# Swapping residues on a minibinder for a nitroreductase family protein

The target is a nitroreductase family deazaflavin-dependent oxidoreductase from Crenarchaeota archaeon 13_1_40CM_3_53_5.

Target sequence: MHSQHEGDEGLNTQRFLSASHTFWYRASGGRILTKMHGADVLLLTTTGRKTGKKRTTPLIYVQDGDNLAIVASNGGRDRDPTWWTNLQHNPRAQVQVKRERKTMTAEKAGPEDNVRLWSMLTKAYPAYDDYQKKTKRTIPIVILRPGSE

Starting binder: SEEEREEERNEALNELIDFIAEKGLDDLLEKYIGKLPDDEEIAEFVEKLKEYGFELSFEIAKSIFEAAQEQ

Predicted structure:
Amino acid sequence: MHSQHEGDEGLNTQRFLSASHTFWYRASGGRILTKMHGADVLLLTTTGRKTGKKRTTPLIYVQDGDNLAIVASNGGRDRDPTWWTNLQHNPRAQVQVKRERKTMTAEKAGPEDNVRLWSMLTKAYPAYDDYQKKTKRTIPIVILRPGSE
Amino acid sequence: SEEEREEERNEALNELIDFIAEKGLDDLLEKYIGKLPDDEEIAEFVEKLKEYGFELSFEIAKSIFEAAQEQ
Repeated sequence: MHSQHEGDEGLNTQRFLSASHTFWYRASGGRILTKMHGADVLLLTTTGRKTGKKRTTPLIYVQDGDNLAIVASNGGRDRDPTWWTNLQHNPRAQVQVKRERKTMTAEKAGPEDNVRLWSMLTKAYPAYDDYQKKTKRTIPIVILRPGSE
Repeated sequence: SEEEREEERNEALNELIDFIAEKGLDDLLEKYIGKLPDDEEIAEFVEKLKEYGFELSFEIAKSIFEAAQEQ
């Protein structure tokens, strides 16, 4: 039986998994570990709101034309993940998809896009439906749009 | 020196990455990055790489996994 809440040790394990995944993705230049649970993964680098420090997180995504879509699920927790809080302050982010790096601009999906993108994202990673059930927060979908450069 | 040891670690890391990418061994590596591996798990990883034809010392492997947890 899956537990939504794993306590402090579970949080530390998730932190290590994210850092370790990012390390290998980055060190390989996007040649290995580009999937998570069978779904495609990007690396999102945001700027810390208070510290100005860069923070990189591996995230499942789907392609939507020129845009990418990601989910601020935080594993079904009742609060936004830090990367989404950072993007709300500074919406510009460095995004790596496999070997390609680019600057993208984040925005919250509106109602029409939300329905369509949620369907695409849950097809890629069905657990998102379970995460939504664990929280009263409406889990945001975040659209990453290409920059002018 | 520390600079020579870090250069050796980085060279080995690049060789390991090339090997994993070439042989399609992502699934093998994934078994050892779900949590911080202990010494027994690192030794097991080294032995499995050897079975695939890749030589990697325990000390260098440990240094790589330690570096992987720092970001």

Every structure and binding effect here is computed, not measured.

## Step 1: D26F/E30Y

D26F/E30Y makes the binder far less sticky in the prediction than the template (the best design so far, here the starting binder). Binder Asp26 rests on target Ile32 and hydrogen-bonds to the backbone of target Leu33, a residue that binder Glu30 also touches. Phenylalanine cannot make a side-chain hydrogen bond, which may be why no reliable pose emerges.

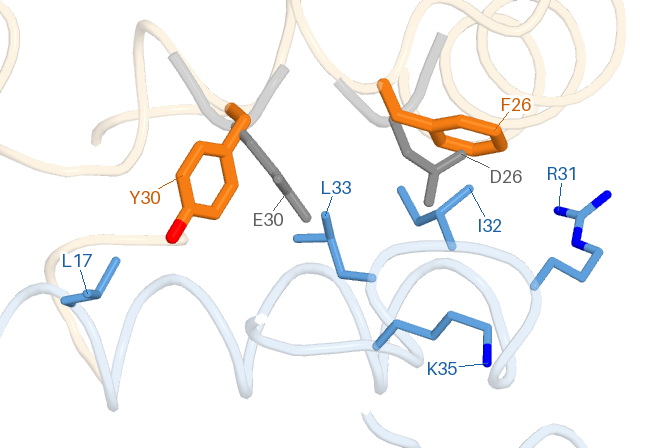
D26F/E30Y near target Ile32 and Leu33, with old side chains gray, new ones orange and target residues blue. These views use one predicted model apiece and draw its polar contacts as dashes; a bond that most other predictions lack is treated as absent in the text.

## Step 2: S1D/D26E/I33T

Computed against the template, S1D/D26E/I33T is strongly negative for binding. Binder Ser1 has no lasting contact to lose. Glutamate may be too long for Asp26's hydrogen bond, and threonine offers target Trp24 less nonpolar surface than binder Ile33, but the model is too uncertain to confirm either.

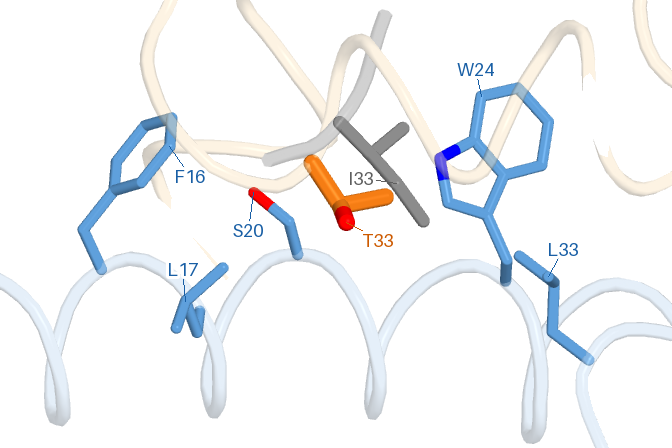
I33T with target Ser20, Trp24 and Leu33.

## Step 3: L29Q/I64L

The predicted verdict on L29Q/I64L is heavily destabilizing, with no dependable pose. Binder Leu29 and Ile64 both pack against target Trp24, and Leu29 also reaches target Leu33. A polar amide probably suits this greasy patch poorly, though leucine's different branching at 64 could matter too.

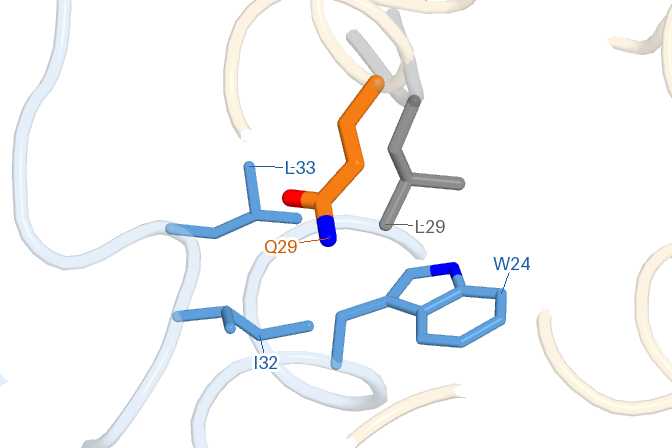
L29Q overlaid on the template's pose, beside target Trp24 and Leu33.

## Step 4: L16Y/I17V

With L16Y/I17V, the modelled interaction loses much of its strength and cannot be placed confidently. Binder Leu16 touches target Trp24, while Ile17 spans target Trp24, Ala27, Ser28 and Ile32. Tyrosine may crowd the site, and valine may underfill it.

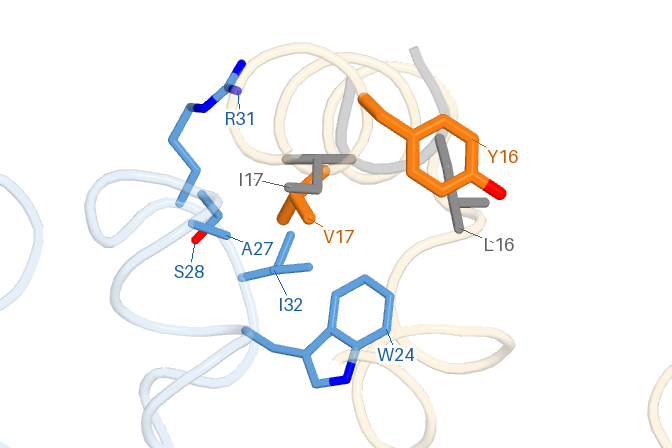
L16Y/I17V overlaid on the template's pose, near target Trp24, Ala27, Ser28 and Ile32.

## Step 5: A67L/A68S

A67L/A68S renders the binder stickier in the prediction and becomes the template. Both alanines, in the binder's fourth helix, touch target Phe23. Leu67 keeps that contact with a larger side chain, and Ser68 reaches target Trp24 as well. Elsewhere, binder Ile33 gains target His21 and binder Leu36 leaves target Phe16. Better coverage of the aromatic rings could explain the gain.

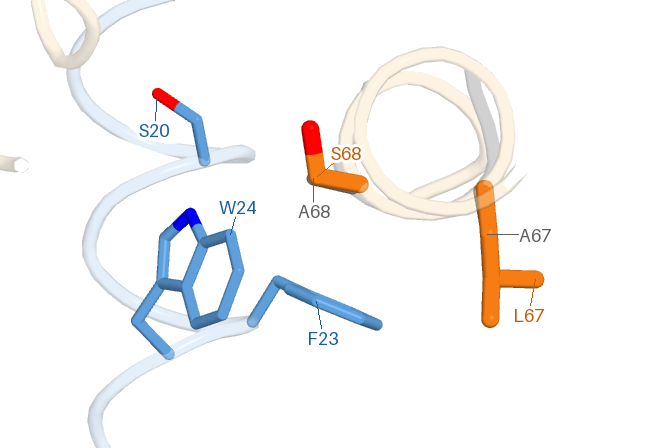
A67L/A68S beside target Phe23 and Trp24.

## Step 6: I33R/I64K

I33R/I64K computes as sharply negative for binding, without a trustworthy pose. In the template, binder Ile33 lies against target His21 and Leu33, and Ile64 against target Trp24. Putting charges into these packed positions probably costs too much lost hydration.

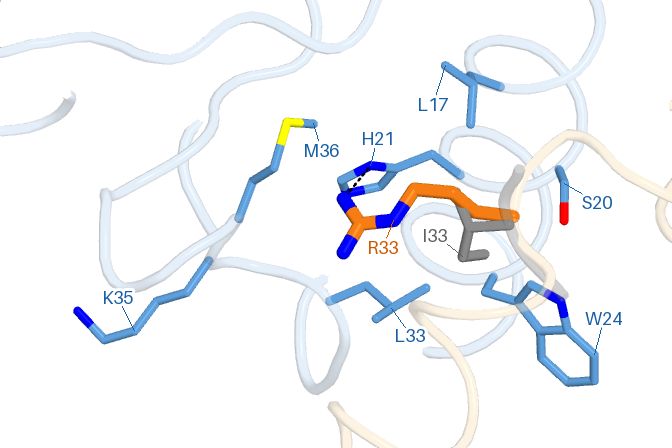
I33R with target His21, Trp24 and Leu33.

## Step 7: L13Y/I33F

L13Y/I33F is predicted to be severely destabilizing for binding. Binder Leu13 sits on target Phe23 and Trp24, while Ile33 meets target His21 and Leu33. Rigid rings may not fit where these aliphatic chains do, though no convincing pose is available to check.

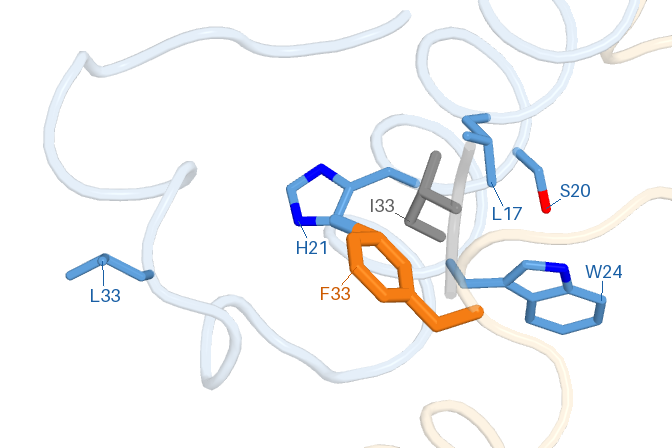
I33F with target His21, Trp24 and Leu33.

## Step 8: G34A/L36P

The G34A/L36P interaction gains predicted strength, so both loop swaps carry forward. Binder Gly34 only grazes target Leu17, whereas Ala34 also brushes target Thr13 and Phe16. Pro36 packs against Phe16, which Leu36 no longer holds, although binder Ile33 loses target Leu33. Both swaps restrict the backbone and may steady the loop.

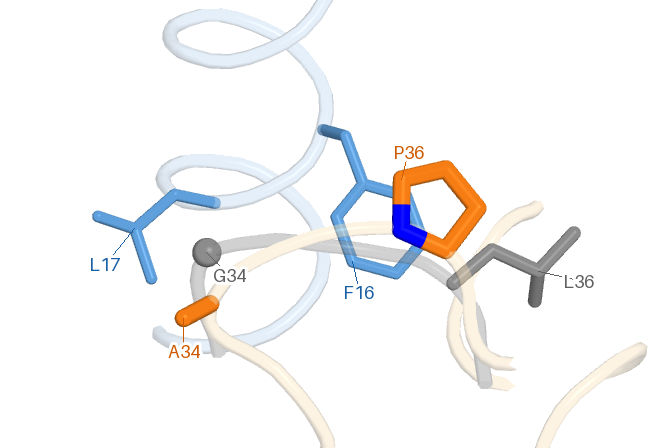
G34A/L36P beside target Phe16 and Leu17.

## Step 9: D26R/E30Q

D26R/E30Q leaves the modelled binder much less sticky. Binder Gln30 still touches target Leu33, but Arg26 keeps only target Ile32, giving up Asp26's packing and backbone hydrogen bond with Leu33. Binder Ile17 also loses Ile32, and Leu29 loses Leu33. This suggests the short aspartate anchors this target loop.

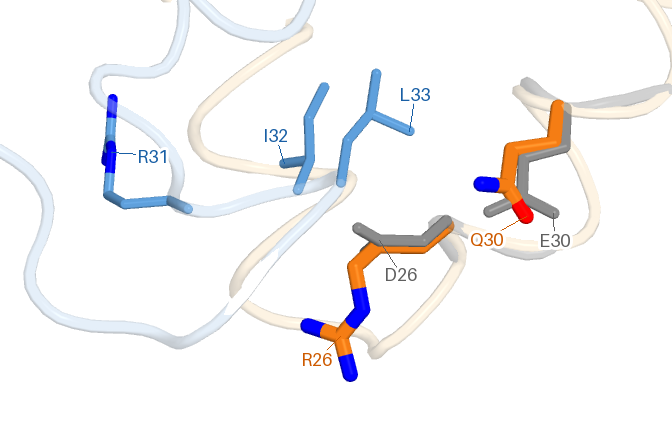
D26R/E30Q with the template overlaid on the new pose, near target Arg31, Ile32 and Leu33.

## Step 10: L29Y/K35E

Against the template, L29Y/K35E has a large negative effect on computed binding, and its pose is unresolved. Binder Lys35 only skims target Phe16, so the likelier cause is bulky tyrosine replacing Leu29 between target Trp24 and Leu33. The charge reversal may also contribute.

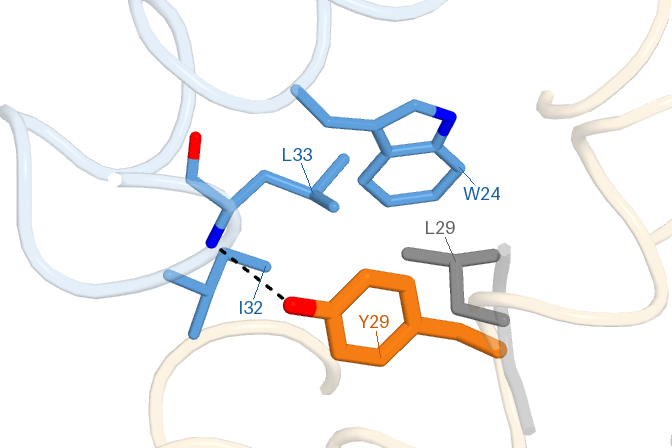
L29Y with target Trp24, Ile32 and Leu33.

## Step 11: I20V/I33L

The predicted verdict on I20V/I33L is destabilizing. Binder Val20 keeps Ile20's contact with target Ile32, and the new leucine touches target Ser20 and Trp24, just as Ile33 does in the current template. The unchanged contacts don't explain the loss.

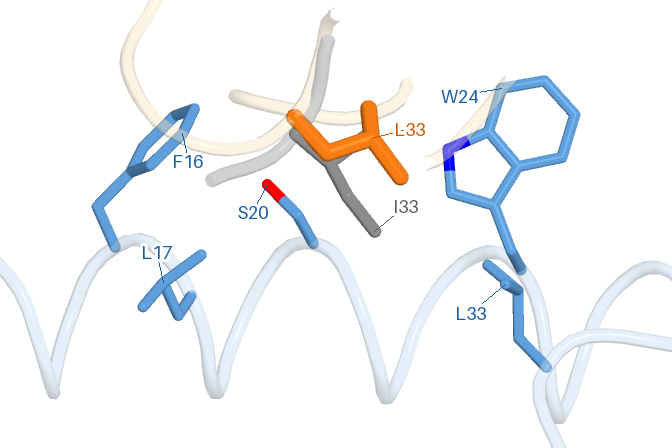
I33L beside target Ser20 and Trp24.

## Step 12: P36T/Q69D

With P36T/Q69D, the computed interaction loses strength. Binder Pro36 and Gln69 both lean on target Phe16, while neither Thr36 nor Asp69 holds a steady contact. These short polar side chains apparently leave the ring uncovered.

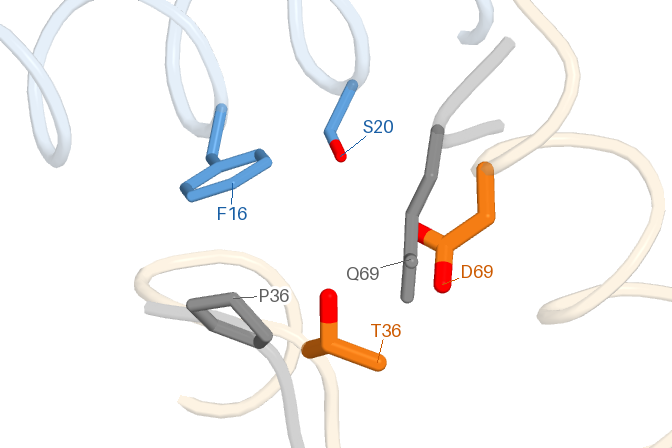
P36T/Q69D near target Phe16 and Ser20.

## Step 13: I17H/A21W

I17H/A21W makes the binder far less sticky in the model, with no credible pose. Histidine puts a polar ring where binder Ile17 nestles among target Trp24, Ala27, Ser28 and Ile32. Binder Ala21 only grazes target Arg31 and Ile32, but there may be no room for tryptophan.

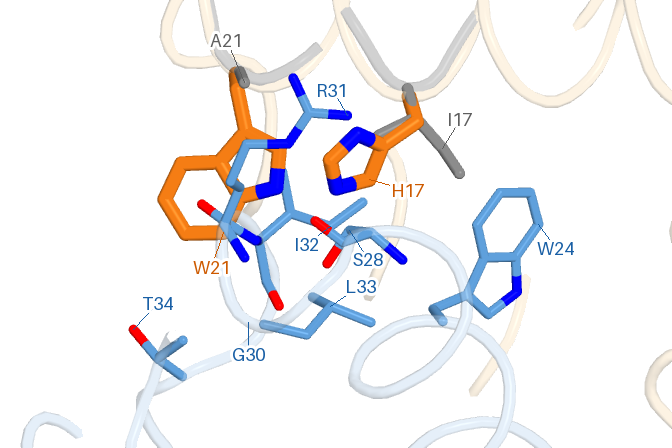
I17H/A21W overlaid on the template's pose, near target Trp24, Ser28, Arg31 and Ile32.

## Step 14: L29E/S68V

L29E/S68V computes as strongly negative for binding, and its placement is uncertain. Glutamate brings a charge to binder Leu29's nonpolar spot on target Trp24 and Leu33. Valine also adds bulk where binder Ser68 meets target Phe23, so either swap could be responsible.

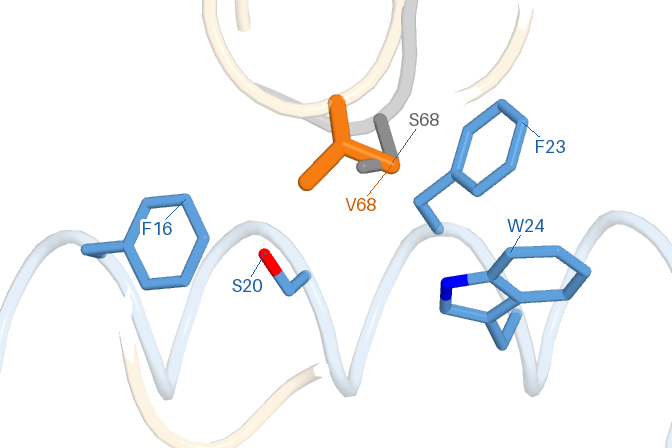
S68V overlaid on the template's pose, beside target Phe23 and Trp24.

## Step 15: P36E/S68A

P36E/S68A is predicted to destabilize binding. Binder Glu36 still touches target Phe16 and Ala68 still touches target Phe23, so the contacts give no explanation. Losing proline's rigidity or serine's hydroxyl might matter.

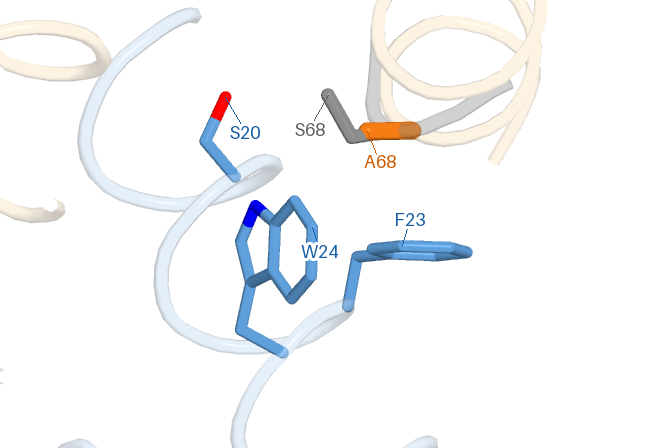
S68A beside target Phe23 and Trp24.

## Step 16: E7R/E30G/Q69F

The E7R/E30G/Q69F interaction gains predicted strength and becomes the template. Binder position 7 has no steady contact before or after, and Gly30 gives up Glu30's contact with target Leu33. Phe69 keeps Gln69's contact with target Phe16 and adds target Ser20, which also gains a hydrogen bond to the backbone of binder Ile33. Aromatic packing is a plausible cause, but Q69F is never tested alone.

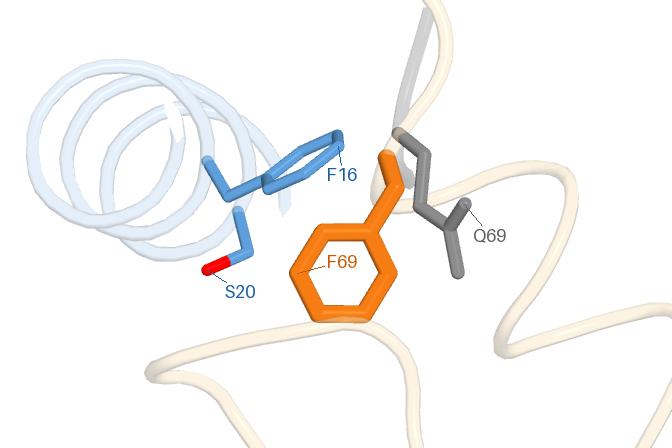
Q69F beside target Phe16 and Ser20.

## Step 17: I33T/S68F

I33T/S68F renders the binder much less sticky in the prediction. Binder Thr33 keeps the backbone hydrogen bond to target Ser20, adds another, and trades target Leu17 for Trp24. Phe68 spreads over target Phe16, Ala19, Ser20 and Phe23 but loses Ser68's contact with Trp24. Binder Gln71 gains Phe23, while Leu13 loses it and Phe69 loses Ser20. The large ring may be displacing well-placed neighbours.

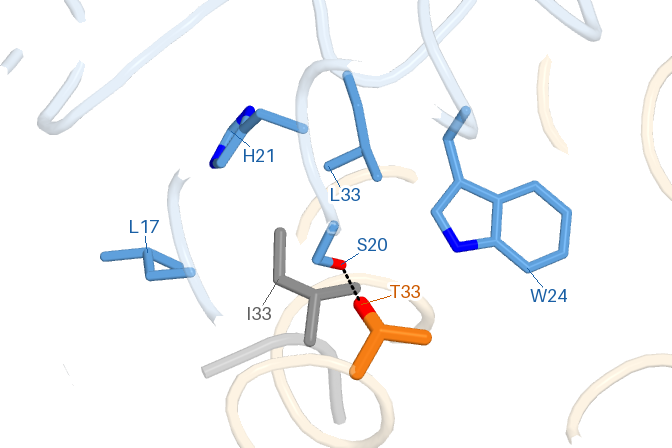
I33T with target Leu17, Ser20 and Trp24.

## The resulting design

The best design comes from step 16 and carries E7R/E30G/G34A/L36P/A67L/A68S/Q69F. It is predicted to bind far better than the starting binder, with a confidently modelled interface.

Final binder: SEEERERERNEALNELIDFIAEKGLDDLLGKYIAKPPDDEEIAEFVEKLKEYGFELSFEIAKSIFELSFEQ

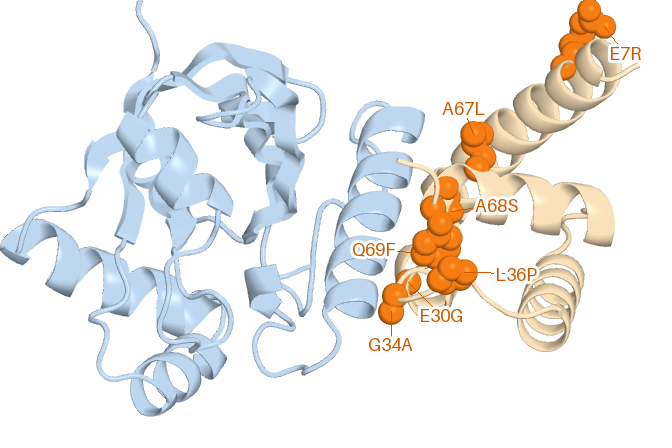
The final complex, with the target pale blue, the binder pale orange and the changed side chains as orange spheres.

## What this target wants

The predictions favor aliphatic side chains around target Phe23, Trp24, Ile32 and Leu33, supplied by binder Leu13, Leu16, Ile17, Ile20, Leu29 and Ile64. At the target loop, they favor keeping binder Asp26 for its hydrogen bond to the Leu33 backbone. Binder Asp18's salt bridge to target Arg31 persists but is never tested, while Glu30's contact appears dispensable.

Toward the other end of the target helix, the favored design has binder Ile33 by target Leu17 and Ser20, followed by a loop stiffened with Ala34 and Pro36. Binder Pro36 and Phe69 cover target Phe16, while Leu67 and a small Ser68 meet target Phe23.

The predictions argue against charges or rings in the aliphatic core, replacing Asp26 or Ile33, bulk at 68, and uncovering target Phe16. Since every swap comes with at least one other, these preferences for individual positions remain inferences.